Client: The target is the HTH-type transcriptional regulator McbR, and the binder is a nanobody.
Target sequence: MTARQDIAEQERTAQDGADRSPDDGATLAGPLRPNARDKISLALREALITGAIQPGRPMTLRGLAEELGTSPMPVREAIRGLAAEKALEISSSGRITVPRMTPEKFSEILKARSLLEPEVAVLALPHLTRNDVRRLQSIDDRIDASLGNGDVAGYMRLNHAFHFAIYDAARSDVLEPLIKSLWLQFGPFMRMVYGRVGTAALVDHHKLAVDAIARNDANGLHMAIRLDIAEGMRLIGESIGADEQGPLPDAV
Starting nanobody, the first parent sequence: QVQLQESGGGLVQAGGSLRLSCAASGSTSSIRLMGWYRQAPGKEREFVAAIIRSGRAFYADSVKGRFTISRDNAKNTVYLQMNSLKPEDTAVYYCAVLTREGGVTMYWGQGTQVTVSS

This is the structural model for those sequences.
Amino acid sequence: MTARQDIAEQERTAQDGADRSPDDGATLAGPLRPNARDKISLALREALITGAIQPGRPMTLRGLAEELGTSPMPVREAIRGLAAEKALEISSSGRITVPRMTPEKFSEILKARSLLEPEVAVLALPHLTRNDVRRLQSIDDRIDASLGNGDVAGYMRLNHAFHFAIYDAARSDVLEPLIKSLWLQFGPFMRMVYGRVGTAALVDHHKLAVDAIARNDANGLHMAIRLDIAEGMRLIGESIGADEQGPLPDAV
Amino acid sequence: QVQLQESGGGLVQAGGSLRLSCAASGSTSSIRLMGWYRQAPGKEREFVAAIIRSGRAFYADSVKGRFTISRDNAKNTVYLQMNSLKPEDTAVYYCAVLTREGGVTMYWGQGTQVTVSS
Repeated sequence: MTARQDIAEQERTAQDGADRSPDDGATLAGPLRPNARDKISLALREALITGAIQPGRPMTLRGLAEELGTSPMPVREAIRGLAAEKALEISSSGRITVPRMTPEKFSEILKARSLLEPEVAVLALPHLTRNDVRRLQSIDDRIDASLGNGDVAGYMRLNHAFHFAIYDAARSDVLEPLIKSLWLQFGPFMRMVYGRVGTAALVDHHKLAVDAIARNDANGLHMAIRLDIAEGMRLIGESIGADEQGPLPDAV
Repeated sequence: QVQLQESGGGLVQAGGSLRLSCAASGSTSSIRLMGWYRQAPGKEREFVAAIIRSGRAFYADSVKGRFTISRDNAKNTVYLQMNSLKPEDTAVYYCAVLTREGGVTMYWGQGTQVTVSS
């Protein structure tokens, strides 16, 4: 509701767009707001990352446009981009769904995350400052609060923020976009599973990661991120029967 | 609350072996990860190896193939078999345990000295 109103206001403001003539010299800032397409894309990406878009819930272009309080064209453009990233599917009938999470796809996502994210974290390490460590600790404190309050949506958003506060420091034009696409793909399933089991079952290893960053411990950071991924995705794997195919098999 | 007791350190010549152990006591049912870190003089503490309850192990690059971590879940004890020791392995080795008791908590042992002479 609030996001829909903000998008509509920004669309009108952007279409009235400021002329950057010499008479506007004092306001030297470019456009004050992104266009409606960018806003809608960001809203949909956030919804996927936090799992507000649920698996098994078909959507239509018109239904999404109504829900977002906007015209269909910017929604269409945003959906096509997300489909290219395999975060959504568009059927021949125009229905929009979250792609099915098969055991094979889960295993590939888990493997891709386990190969890419720890390495990007290590690449980021030399660029992480003392201010970054304090920011990461602040995010993790808020994560701990969301776990204590049973706030699954807050956990999903803050967990993403924690990881990408690390990964963004690597400034990888190739690896970071790949990782972002993976997060769009598993988010709806993580939210669904965590909503069922509650926050008491959630375990993260963010404190290990922060400690490793603070001590410039590349191997410790690699281990912490890899372990966090394995534990975070374990419940999804159990939900779909993919545990034996993942890179983190059970002992025995 | 978890308490950790390391043992097995000592002096050894390069190429030799040592086995470290760390027994956890107290509130041990929530232990998720057991591991080893080390701190050489004048350096920061660094990760060496860790093992989770399922038996999956993680190693620092510098010790892969030489060190083997294992755990006995019944005794809440973690072991580090250190083979082909090098002088650069000289450090105080700390047992570390990660628990889940109302939150994620990391516990540290007091450390055991490993000295590898050339």
Every structure and every ranking discussed here is a computer prediction, not a laboratory measurement.

Client: Counting straight along the chain, R100 sits in the nanobody's third binding loop, CDR3. What does the variant R100W do?

Consultant: It ranks far worse than the parent sequence, which therefore stays. In the parent, the R100 side chain hydrogen-bonds to the backbone of the target's A200 and L202 and lies against A200, A201 and V203. With tryptophan, the model settles on no reliable placement, so new contacts can't be read. A plausible reason is that a bulky, uncharged ring is a poor stand-in for a long, charged chain that hydrogen-bonds here.

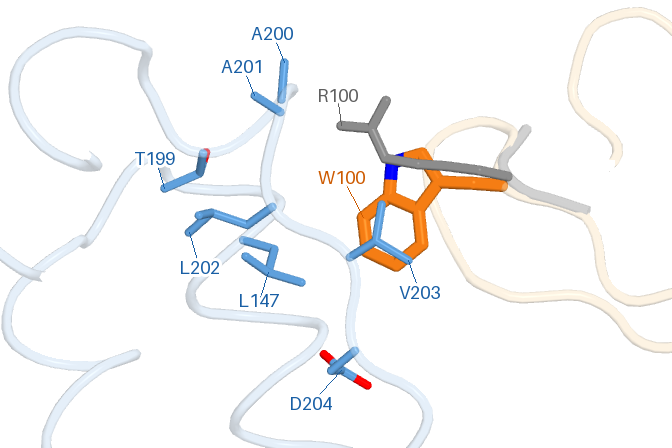
Close-up of R100W laid onto the earlier design's pose, with the old side chain gray, the new one orange and target residues, including A200, L202 and V203, blue. Throughout, dashed lines are the polar contacts of just the one model drawn; the text goes by what most predictions agree on, which may be fewer bonds.

Client: Next, R56 in CDR2. How does R56N compare with the same parent?

Consultant: Computed binding stays about level, so the replacement is not carried forward. R56 rests on the target's L248 but also sits near R226, another positive charge. N56 has no steady contact with the target, and R100 loses its hydrogen bond to the A200 backbone. Perhaps relief from the like charge offsets what is lost.

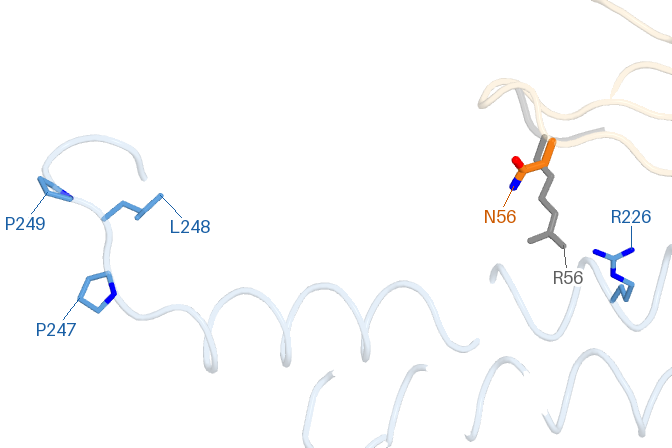
Close-up of R56N with the target's R226, P247, L248 and P249.

Client: Back to position 100, this time with a small polar residue: R100S?

Consultant: This variant performs about the same in silico as the parent sequence, which is kept. S100 only grazes V203, giving up arginine's backbone hydrogen bonds and its packing on A200 and A201. Binder residue L98 also loses its contact with H205. The contacts alone would suggest a drop, so they don't explain why the ranking holds.

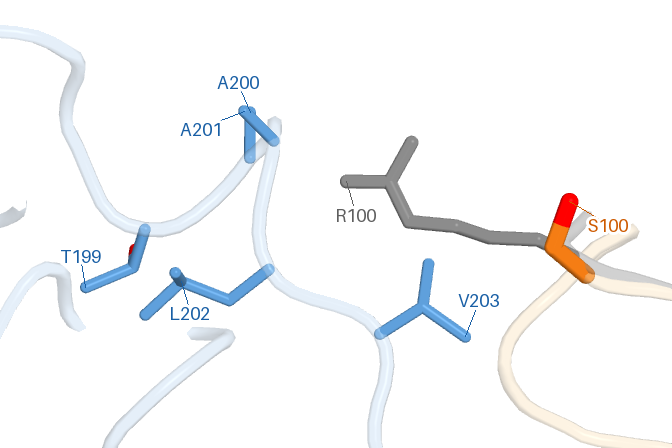
Close-up of R100S with the target's T199, A200, A201, L202 and V203.

Client: What if two loops change together, as R32Y/R100I? Position 32 is in CDR1.

Consultant: The pair is a far poorer predicted binder, and the parent sequence remains in place. There, R32 packs on V203 and forms a salt bridge with E231, though it also lies near the like-charged R234. R100 makes the backbone hydrogen bonds already described. Neither new side chain can be placed with confidence. Both replacements remove a positive charge, which may cost favorable contacts, but the pair can't show which change matters more.

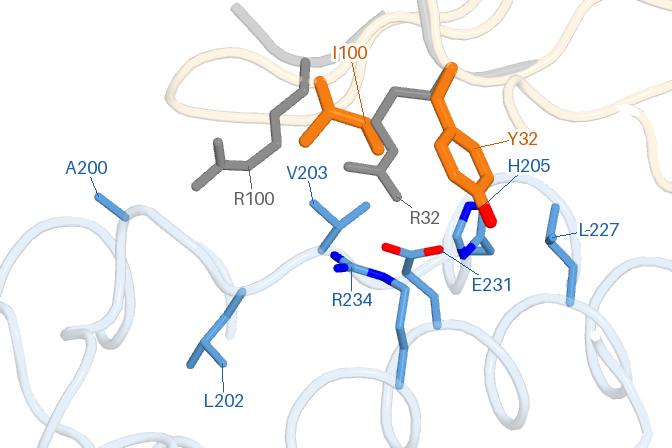
Close-up of R32Y/R100I laid onto the earlier design's pose, with target residues including A200, L202, V203 and E231.

Client: And asparagine at position 100, R100N?

Consultant: Computed binding goes down sharply, so this one is dropped too. Asparagine is polar, but it is shorter than arginine and carries no charge. The model gives no dependable position for N100, so its contacts are unknown. Serine, also small and polar, held level at this position, and nothing in the contacts accounts for the difference.

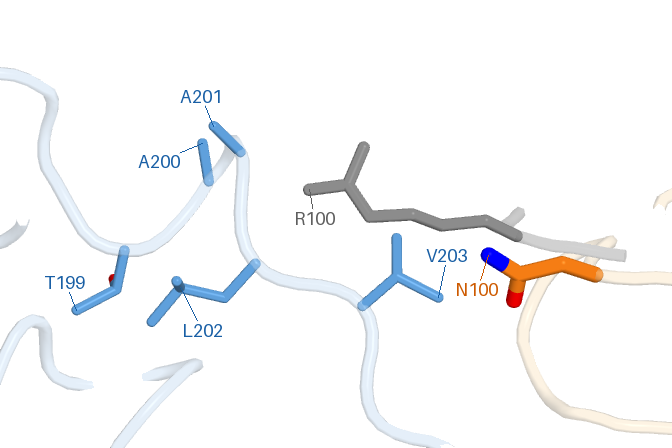
Close-up of R100N with the target's T199, A200, A201, L202 and V203.

Client: Consider another CDR1 pair, R32V/L33T. How does it rank?

Consultant: It far outperforms the parent sequence in silico and becomes the new parent. V32 still packs on V203, without arginine's salt bridge to E231 or its closeness to R234. Where L33 packed on L227, T33 now packs on H205 and hydrogen-bonds to it; a polar side chain plausibly suits that histidine.

The whole pose also shifts. Framework residues E44 and R45 gain salt bridges with the target's R215 and D211, while F47 and A60 lose packing on N219, and I52 loses its packing on L227. The gain therefore belongs to the pair and can't be assigned to either replacement.

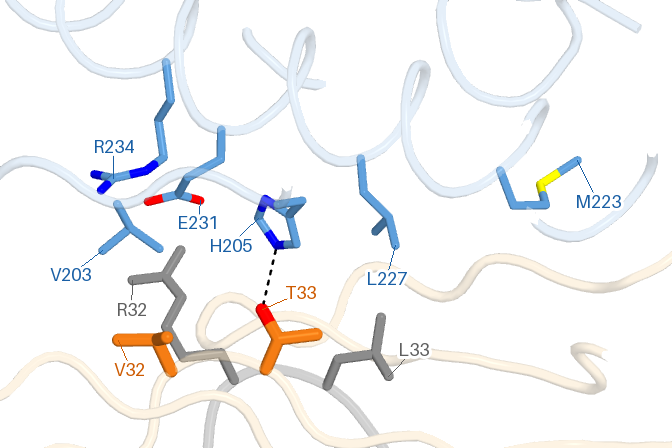
Close-up of R32V/L33T with target residues including V203, H205, L227 and E231.

Client: From that new parent, what happens at CDR3 position 98 with L98W?

Consultant: The variant ranks far worse, and the parent sequence stands. W98 packs on the same target residues as L98 did, H205 and L208. Elsewhere, though, the salt bridges from E44 to R215 and from R45 to D211 disappear. One reading is that tryptophan is too large for leucine's place and disturbs the fit around it.

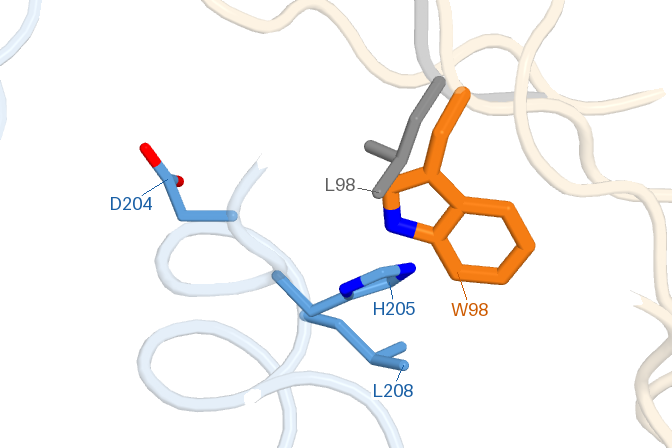
Close-up of L98W with the target's D204, H205 and L208.

Client: How about T33I/I52Y, which changes CDR1 and CDR2 at once?

Consultant: Predicted binding falls a long way, so neither replacement is kept. In the parent, T33 hydrogen-bonds to H205, while I52 makes only slight contact with H205, L227 and E231. The model can't place I33 or Y52 reliably. Isoleucine can't form a side-chain hydrogen bond, which may be part of the trouble, but the effect of Y52 can't be separated from it.

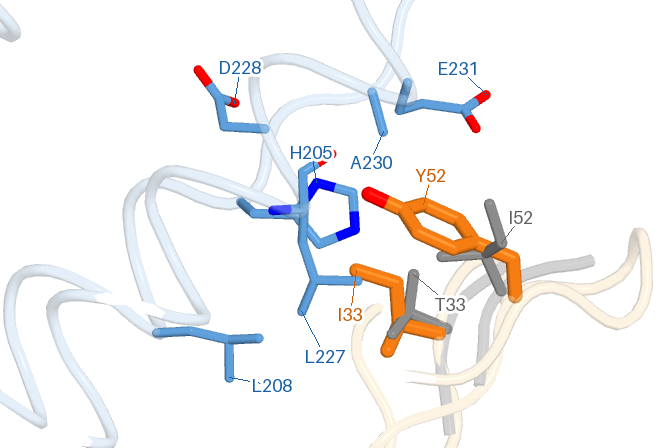
Close-up of T33I/I52Y laid onto the earlier design's pose, with target residues including H205, L208, L227 and E231.

Client: M106 is also in CDR3. Does M106L change the ranking?

Consultant: It does: M106L is a better predicted binder, and it becomes the parent sequence. M106 packs on the target's K207, and L106 keeps that contact while adding L208. Leucine against leucine is a greasy match, which probably helps. As the only replacement made, it can take credit for the modelled gain.

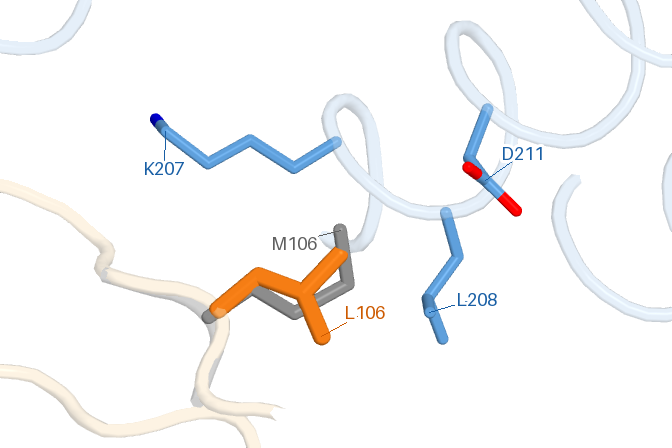
Close-up of M106L with the target's K207, L208 and D211.

Client: Returning to position 98, what does a positive charge do there, in L98K?

Consultant: Computed binding drops steeply, and the parent sequence is retained. L98 packs on H205 and L208, whereas K98 has no trustworthy modelled position. A charged side chain is likely a poor replacement for a greasy one beside L208, and the target's own positive K207 is in the same region.

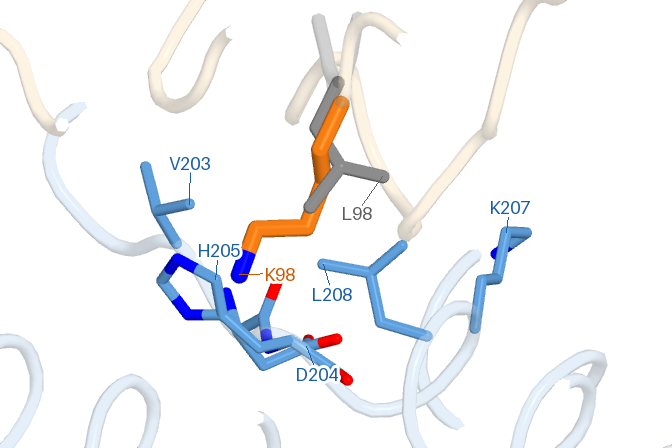
Close-up of L98K laid onto the earlier design's pose, with the target's V203, D204, H205, K207 and L208.

Client: A50 lies in CDR2. What does the larger side chain in A50M do?

Consultant: It ranks better than the parent sequence and takes its place. A50 has only a light touch on L227. M50 instead packs on L208 and M223, two greasy target residues. The likely reason is reach: methionine is longer than alanine and just as uncharged, so it can cover more of this surface.

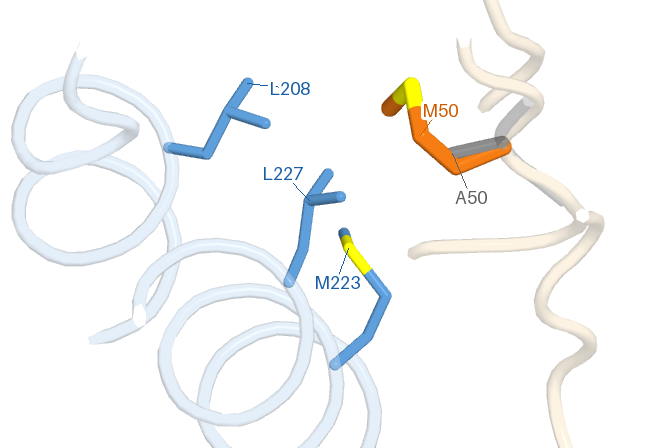
Close-up of A50M with the target's L208, M223 and L227.

Client: With M50 in place, how does the double variant I52V/R100A fare?

Consultant: It is a much poorer predicted binder, so the parent sequence is unchanged. In this parent, I52 packs on L227, while R100 packs on L147 and hydrogen-bonds to the backbone of T199 and L202. No reliable pose emerges for V52 or A100. Alanine can't make arginine's side-chain hydrogen bonds, a probable cost, but the share due to I52V is unknown.

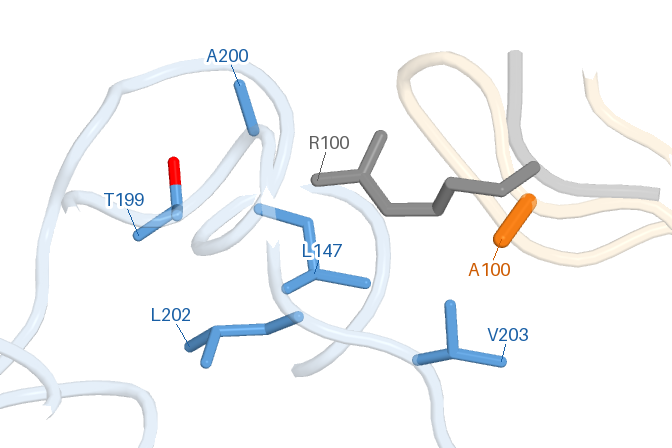
Close-up of R100A, from the double variant, laid onto the earlier design's pose, with the target's L147, T199, A200, L202 and V203.

Client: And position 100 changed alone, to glycine: R100G?

Consultant: That variant also underperforms the parent in silico by a wide margin and is set aside. Glycine has no side chain to replace arginine's packing on L147 or its hydrogen bonds to the T199 and L202 backbone, and the model finds no confident placement. Losing those contacts is the likeliest cause. Serine's level result came from the starting sequence, before the pose shifted, so it may not carry over to this parent.

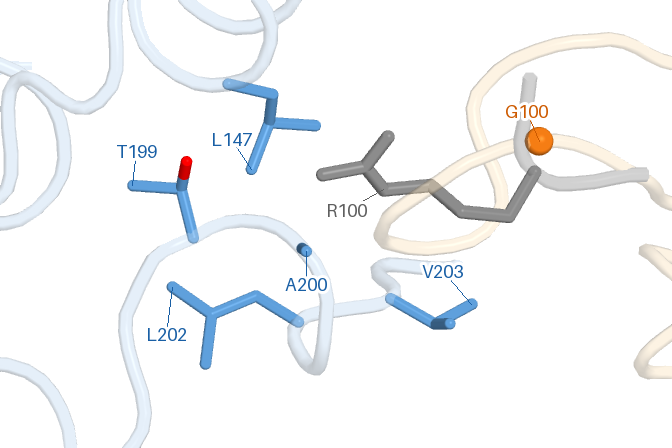
Close-up of R100G laid onto the earlier design's pose, with the target's L147, T199, A200, L202 and V203.

Client: What about arginine at position 98, L98R?

Consultant: It ranks far worse, and the parent sequence is kept. L98 packs on H205 here, while R98 can't be positioned with confidence. As with lysine, a long, positively charged chain seems ill suited to a spot that leucine fills.

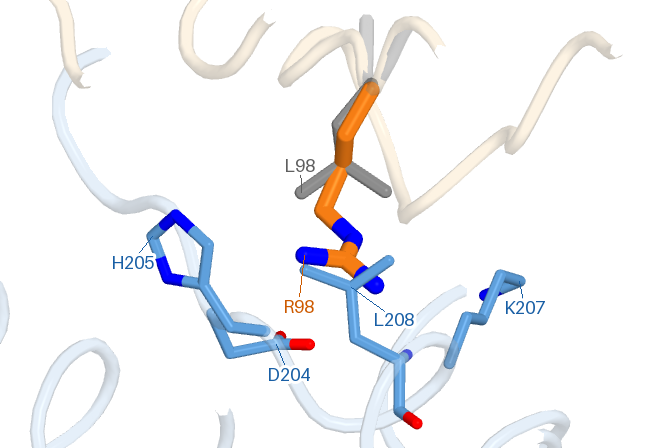
Close-up of L98R laid onto the earlier design's pose, with the target's D204, H205, K207 and L208.

Client: Which sequence is the overall best, then?

Consultant: The one carrying R32V/L33T, M106L and A50M. It is a far better predicted binder than the starting nanobody.
Final sequence: QVQLQESGGGLVQAGGSLRLSCAASGSTSSIVTMGWYRQAPGKEREFVAMIIRSGRAFYADSVKGRFTISRDNAKNTVYLQMNSLKPEDTAVYYCAVLTREGGVTLYWGQGTQVTVSS

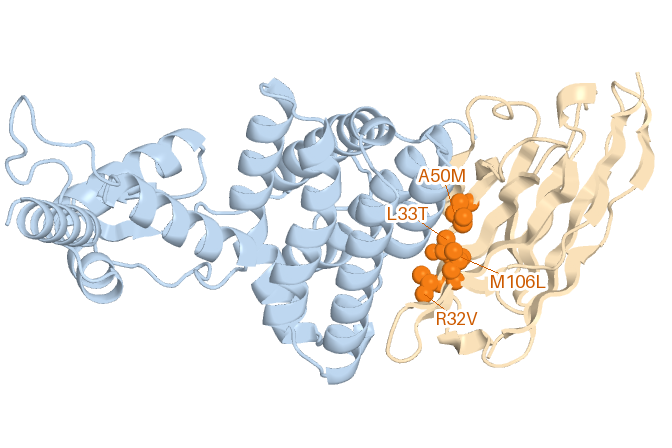
The whole final complex, with the target pale blue, the binder pale orange and the side chains that differ from the start shown as orange spheres.

Client: So what does this target want from a binder?

Consultant: The predictions favor greasy side chains of the right size facing L208 and its neighbors. Leucine suits position 106, and methionine suits position 50. At 98, leucine is worth keeping: tryptophan, lysine and arginine all rank far worse.

Position 100 favors arginine, whose side chain reaches the target's backbone. Tryptophan, asparagine and glycine each fail there alone, and isoleucine and alanine fail within pairs. Serine held level, but only in the starting sequence.

In CDR1, V32 with T33 is the favored pair, with threonine meeting H205, though their separate contributions are unresolved. I52 is best left alone for now, since both of its replacements were tested only alongside others. Position 56 tolerates asparagine with no gain.

The framework contributes too. In the final model, E44 and R45 pair with the oppositely charged R215 and D211, and the backbones of F47 and D61 hydrogen-bond to D217 and N219. None of these four was varied, so keeping them is a cautious choice, not a tested rule.